# Designing a minibinder against a bacterial 5'-deoxynucleotidase

The target is a bacterial 5'-deoxynucleotidase.

Target sequence: MYHFFAYVSKLKYILRWGLKRNVEDENVKEHSFDVAVIAHALAIVKNRYFEGDLNAERIAVMALYHDASEVLTGDLPGPIKYFNPSIAEAYKEVEKAAEQKLITMLPDEMRADFLSLIDYKASGGEIASLIKSADIISAYLKCIQEVDAGNSEFVVAKERVELLLNDNAQPEVKFFLDNFVPSYRLTLDELG

Starting binder sequence: GLEEEIAQTDRELVYWLKRSARALAEKTEGASRSKFRRQMRAIRFNVRRVHARAARLHRLLARR

Backbone model:
């Protein structure tokens, strides 16, 4: 009996933003879905408008699994990871150990396929940057939703994420922010 | 002072994160399920506690 997919199914129990009051809770499973959708869009935008040659569907699957190890480790919010290089390094050790542990929960014949979904993390290349940007855009949308719901706990976080996105040189990110993000603020009844 | 508290808290966080990595590696090498669950419960509690303190201290530093 192999437990990999059952563990992945438990990501819904791992809550994000645990140091803040949340009007609406966000779990890692729904976060992973949102990041996969955005990463897919960023890859398509880059291919269509900015001369990219990315495998958008593969990138979407990579993004879908990018935080799967948090079912073993719990969530560690982004800002604390980057306060200190020693913390960032320790977190990478935990993440790598947890990812390897999850992969041992697959039949041997499937392990290489799933290892290939995390290969991008080591290189820090174009795919890593694109998935990281999708993660940051997802965080931005969460901050917008909380602030729009009247939650001042997210005002400073929203400002910090805006700075990260404004410093981003990726044209597909600016395209997404300009053309798609504004409609996220509309209710379902307001969407045309 | 504040810088010293941050350094101590950061070291404690690194300690518990490395404990997490060791426990995961031991489970991969065949450690018992009950031992792994006890270790991870304690580690998660302490990571969460120290992480919250670190986040608070870094916010205080940012205001200076």
């Amino acid at each position: 009996m192999y437990h990999f997919f059952a563990y992945v199914s438990k990501l819904k129990y791992i809550l994000r933003w645990g140091l803040k009051r949340n009007v609406e809770d966000e779990n890692v499973k729904e976060h992973s879905f949102d990041v996969a959708v955005i990463a897919h869009a960023l890859a398509i935008v880059k291919n269509r408008y900015f001369e990219g040659d990315l495998n958008a569907e593969r990138i979407a699957v990579m993004a879908l699994y990018h935080d799967a190890s948090e079912v073993l480790t719990g969530d560690l919010p982004g800002p604390i990871k980057y306060f200190n290089p020693s913390i960032a390094e320790a977190y990478k050790e935990v993440e790598k150990a947890a990812e390897q542990k999850l992969i041992t929960m697959l039949p041997d014949e499937m392990r290489a396929d799933f290892l290939s979904l995390i290969d991008y993390k080591a290189s820090g290349g174009e795919i890593a940057s694109l998935i990281k940007s999708a993660d940051i855009i997802s965080a931005y949308l969460k901050c917008i939703q909380e602030v729009d719901a009247g939650n001042s706990e997210f005002v400073v976080a929203k400002e910090r994420v805006e700075l990260l996105l404004n410093d981003n040189a990726q044209p597909e990110v600016k395209f997404f922010l300009d053309n798609f993000v504004p409609s996220y603020r509309l209710t379902l009844d307001e969407l045309g | 002072g504040l810088e010293e508290e941050i350094a101590q808290t950061d070291r404690e966080l690194v300690y518990w994160l490395k404990r997490s990595a060791r426990a995961l590696a031991e489970k991969t090498e065949g450690a018992s399920r009950s031992k792994f669950r006890r270790q991870m419960r304690a580690i998660r509690f302490n990571v969460r506690r120290v992480h919250a303190r670190a986040a608070r201290l870094h916010r205080l530093l940012a205001r200076r």

Every structure and outcome described here is a computational prediction, and none has been measured.

1. What happens when L24E puts a glutamate in the binder's first helix? Predicted affinity decreases sharply, and the starting sequence remains the working design. Binder L24 rests against target L72, A97 and A98, whereas the variant cannot be placed on the target with confidence. A charged carboxylate probably suits this nonpolar patch poorly, since it would have to shed water with little in return.

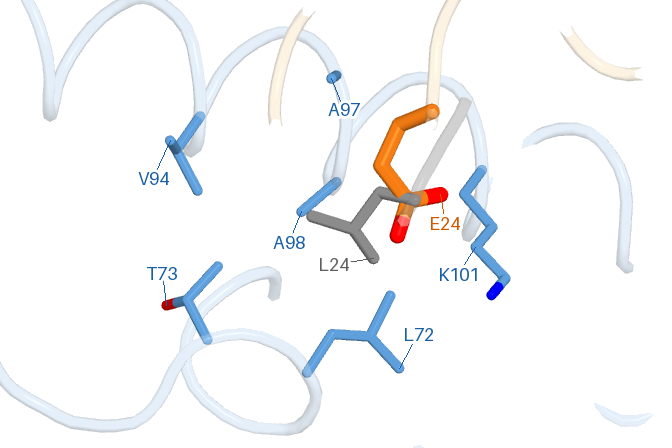
Binder substitution L24E, with the old side chain in gray, the new one in orange, and target residues including L72, A97 and A98 in blue. Only one of the repeated predictions is pictured each time, with dashes for its possible hydrogen bonds; a bond that most other predictions lack is treated as absent in the text.

2. How does the design respond to A21L, a larger hydrophobic side chain in the same helix? The predicted effect is strongly negative, so alanine stays. Binder A21 lies against target E93 and V94, and with leucine there is no reliable model of the complex. Alanine lets helices approach closely, and the likely problem is a lack of room.

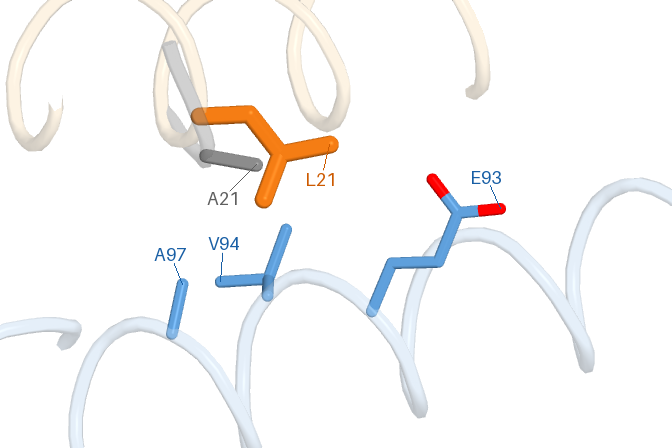
Binder substitution A21L with target E93, V94 and A97.

3. What comes of combining L13T and L17M in the first helix with T28W in the loop? Predicted affinity falls steeply, and none is kept. In the working design, binder L13 meets target I87, binder L17 meets target A90 and V94, and binder T28 grazes target K101 and T104. The variant has no dependable binding arrangement. Disturbed hydrophobic packing could be responsible, but no single substitution can be blamed.

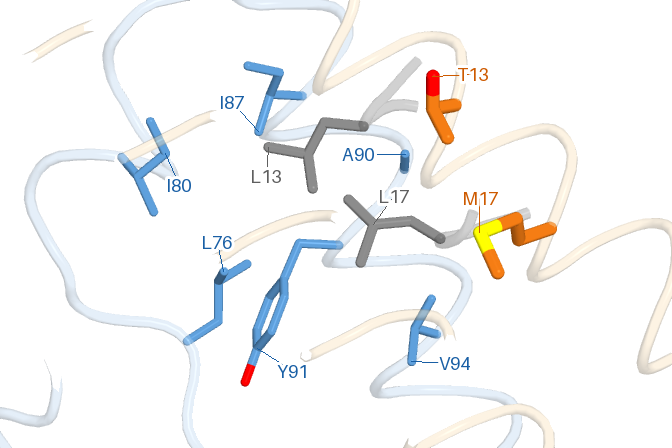
Binder substitutions L17M and L13T, laid onto the earlier design's pose, with target residues including I87, A90 and V94.

4. What does the loop substitution T28V do alone? Predicted affinity decreases, and threonine is retained. Valine replaces a hydroxyl with a methyl group and settles against target K101, where threonine only brushes target K101 and T104. This closer contact does not explain the loss.

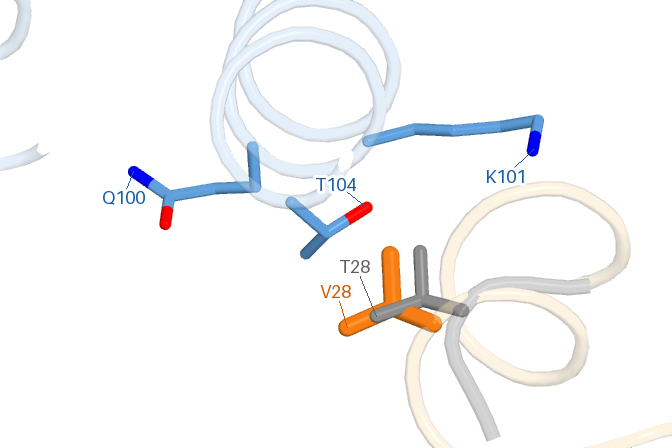
Binder substitution T28V with target Q100, K101 and T104.

5. Does it matter when L13I moves a side-chain branch closer to the backbone of the first helix? Predicted affinity increases, and this becomes the working design. Either residue contacts target I87, so the differences appear elsewhere. Binder H51 gains a hydrogen bond to target Y91 and leaves target L19, binder A54 reaches target F83, and binder L17 and S20 lose target V94. The benefit may come from this resettling of the helices.

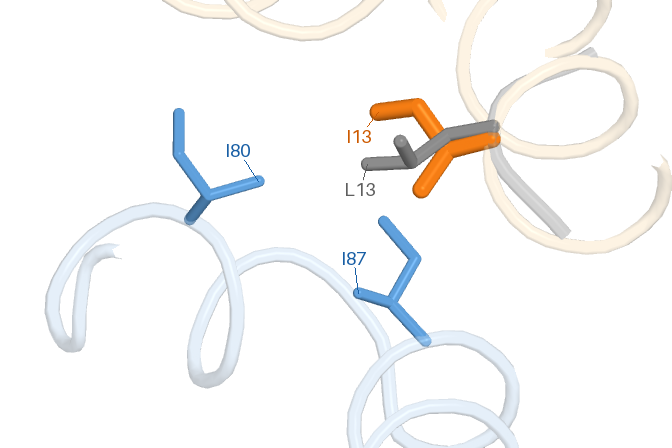
Binder substitution L13I with target I80 and I87.

6. How does L17Q, a polar amide one turn further along, fare? The predicted effect is large and negative, so leucine remains. Binder L17 now sits against target A90 and Y91, while the glutamine variant finds no trustworthy placement. This stretch of target helix seems to need the nonpolar surface and shape that leucine supplies.

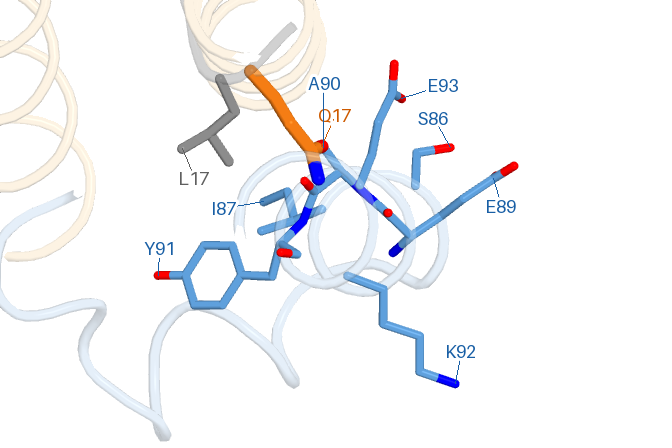
Binder substitution L17Q, laid onto the earlier design's pose, with target residues including I87, A90 and Y91.

7. What follows when H51F exchanges one ring for another in the second helix? Predicted affinity is about the same, and the working design keeps histidine. Both rings contact target P77, I80 and Y91. Phenylalanine gives up the hydrogen bond to Y91 but adds target L76, while binder L17 and S20 regain target V94. Extra nonpolar contact may offset the lost polar bond, although other contacts shift too.

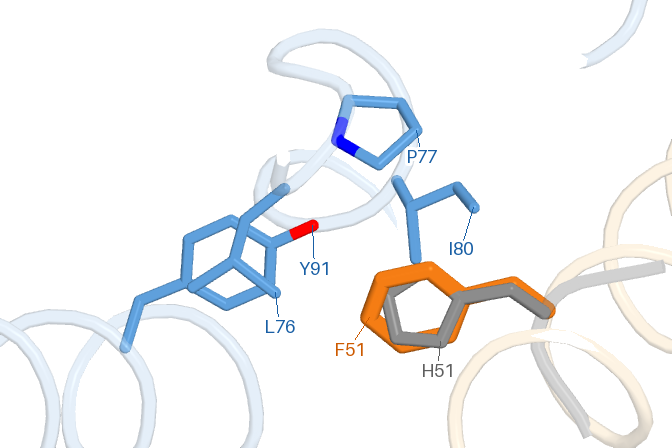
Binder substitution H51F with target L76, P77, I80 and Y91.

8. What is the joint effect of I13V and L24F in the first helix and A54Q in the second? Predicted affinity decreases greatly, and all three are dropped. Binder V13 still touches target I87, and binder F24 adds target T73 and K101 to leucine's partners. Binder position 54 moves from target F83 to I80, and the second helix loses the contacts of H51 with target I80 and H58 with target F83. Added bulk may unseat that helix, but the individual effects cannot be separated.

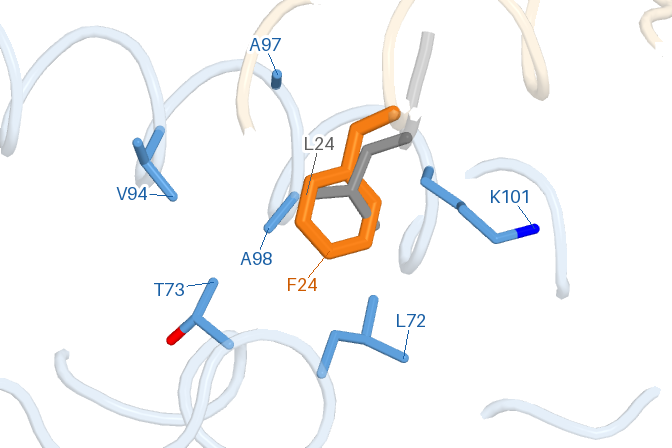
Binder substitution L24F with target residues including L72, T73, A97, A98 and K101.

9. Where do I13L and S20L in the first helix, together with H51F in the second, take the design? The predicted effect is positive, and all three enter the working design. Binder L20 lies against target V94, which serine only skimmed, and binder L13 keeps target I87. Binder F51 holds target P77 and I80 but lacks histidine's contact with target Y91. Elsewhere, binder L17, F36 and R44 gain target V94, K101 and T73, respectively. Better hydrophobic cover of target V94 is a plausible reason, though S20L is not tested alone.

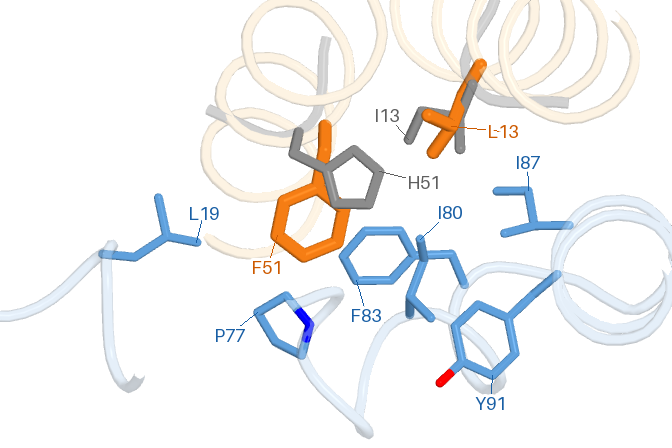
Binder substitutions H51F and I13L with target residues including P77, I80, I87 and Y91.

10. What happens with A21M, a long, flexible side chain in the first helix? Predicted affinity drops sharply, and alanine stays. Methionine touches the same target residues, E93 and V94, but the salt bridge from binder K18 to target E93 disappears. Taken with A21L, this suggests that the site is too tight for a large side chain, even one that can bend.

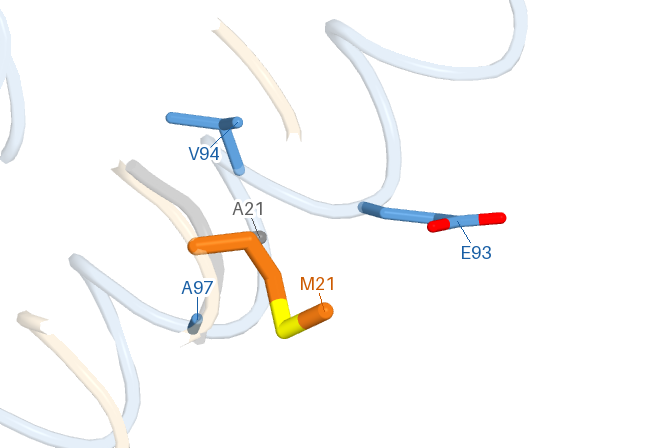
Binder substitution A21M with target E93, V94 and A97.

11. How does F36K, a positive charge in the second helix, affect the design? The predicted effect is roughly neutral, and the substitution is not kept. Binder F36 leans on target K101, whereas lysine has no lasting target partner. Binder L24 also loses target L72, and binder R44 loses its packing against target T73. These contacts apparently contribute little in this design.

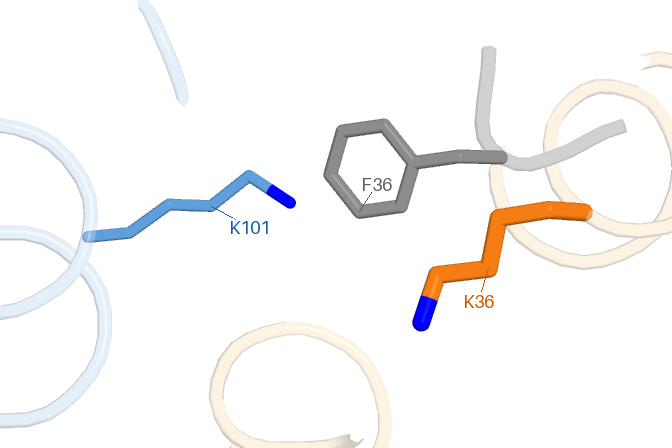
Binder substitution F36K with target K101.

12. What does M40F, an aromatic ring one turn further on, change? Predicted affinity hardly moves, so methionine remains. Either side chain makes only glancing contact with target L72, probably too little for the difference in shape to matter.

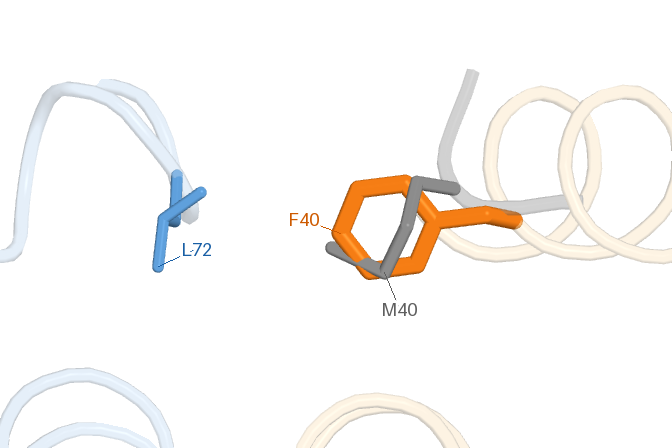
Binder substitution M40F with target L72.

13. What results from T28V in the loop plus F36K and F51H in the second helix? Predicted affinity is essentially unchanged, and the working design stands. Binder T28 had a hydrogen bond to target K101 and binder F36 rested on it, but neither replacement has a steady partner. Binder H51 preserves the contacts with target P77 and I80. Since T28V alone was unfavorable earlier, its effect seems to depend on the surrounding sequence.

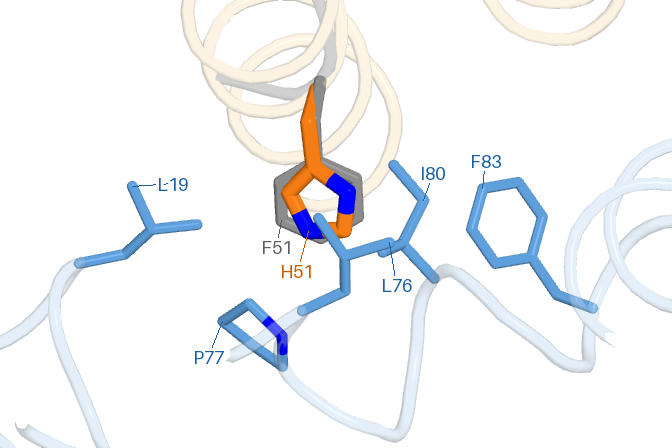
Binder substitution F51H with target residues including L76, P77 and I80.

14. How do L13D in the first helix and R33Y and M40F in the second fare together? The predicted effect is strongly negative, and none is carried forward. Binder Y33 and F40 make fuller contact with target H3 and L72, respectively, while binder F51 loses target I80. Binder D13 stays against target I87, placing a charge on a hydrophobic side chain. That mismatch is a reasonable suspect, and M40F alone was neutral, but R33Y or the combination could also be responsible.

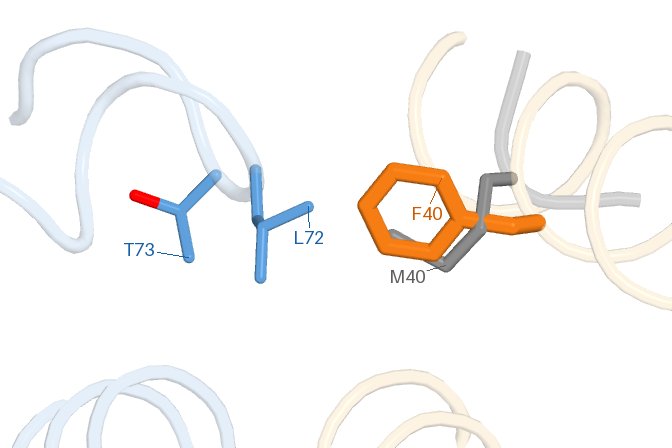
Binder substitution M40F with target L72 and T73.

15. What happens when D10I replaces an acid with a hydrophobic residue early in the first helix? Predicted affinity increases, and the substitution joins the working design. Aspartate forms a hydrogen bond to target N84 and touches target I87, while isoleucine lies against target F83 and I87. The binder also shifts: its L17 gains target Y91 and its L24 gains target V94, while the losses include the salt bridge from its K18 to target E93. A better match to the nonpolar patch probably helps, though the repositioning may contribute as well.

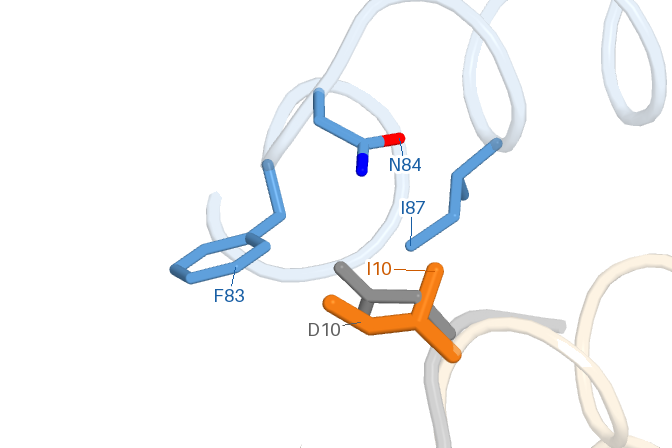
Binder substitution D10I with target F83, N84 and I87.

16. What does reversing a charge in the second helix with R49E do? Predicted affinity stays about level, and arginine is kept. Neither side chain has a persistent contact with the target, which probably explains the indifference.

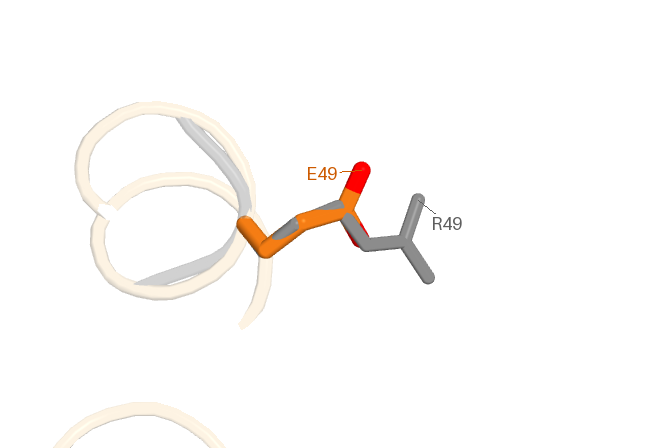
Binder substitution R49E, with no target residue close enough to be drawn.

The best design overall is design 15, whose predicted affinity is far higher than that of the start and whose interface is modelled with confidence. It carries D10I, S20L and H51F, with position 13 back at leucine.

Final binder sequence: GLEEEIAQTIRELVYWLKRLARALAEKTEGASRSKFRRQMRAIRFNVRRVFARAARLHRLLARR

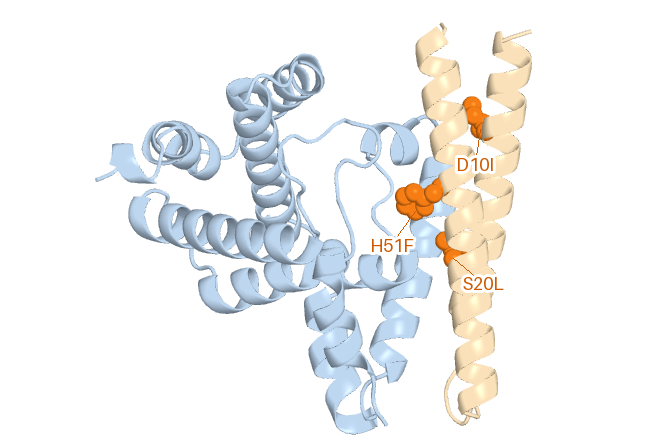
The whole final complex, with the target in pale blue, the binder in pale orange, and the side chains that differ from the start as orange spheres.

For this target, the predictions favor a hydrophobic stripe along the binder's first helix. Binder I10, L13 and V14 gather around target I87, binder L17 and L20 cover target V94, and binder L24 meets target L72, V94, A97 and A98. Isoleucine suits position 10, leucine or isoleucine suits 13, and leucine suits 17 and 24. Leucine also appears useful at 20, although that evidence comes from a combined change. Position 21 is best kept as small as alanine.

The second helix supplies further packing, with binder F51 against target G74, D75 and L76, binder A54 and L57 against target I80, and binder L61 against target F83. It looks more tolerant at the positions tested singly: histidine and phenylalanine perform similarly at 51, and the substitutions at 36, 40 and 49 make little difference.

The predictions argue against bulk at binder position 21, a polar amide at 17 and an acid at 24, and less certainly against polar or charged residues at 13. They favor matching the target's nonpolar surface with side chains that fit, even at the cost of a hydrogen bond or salt bridge.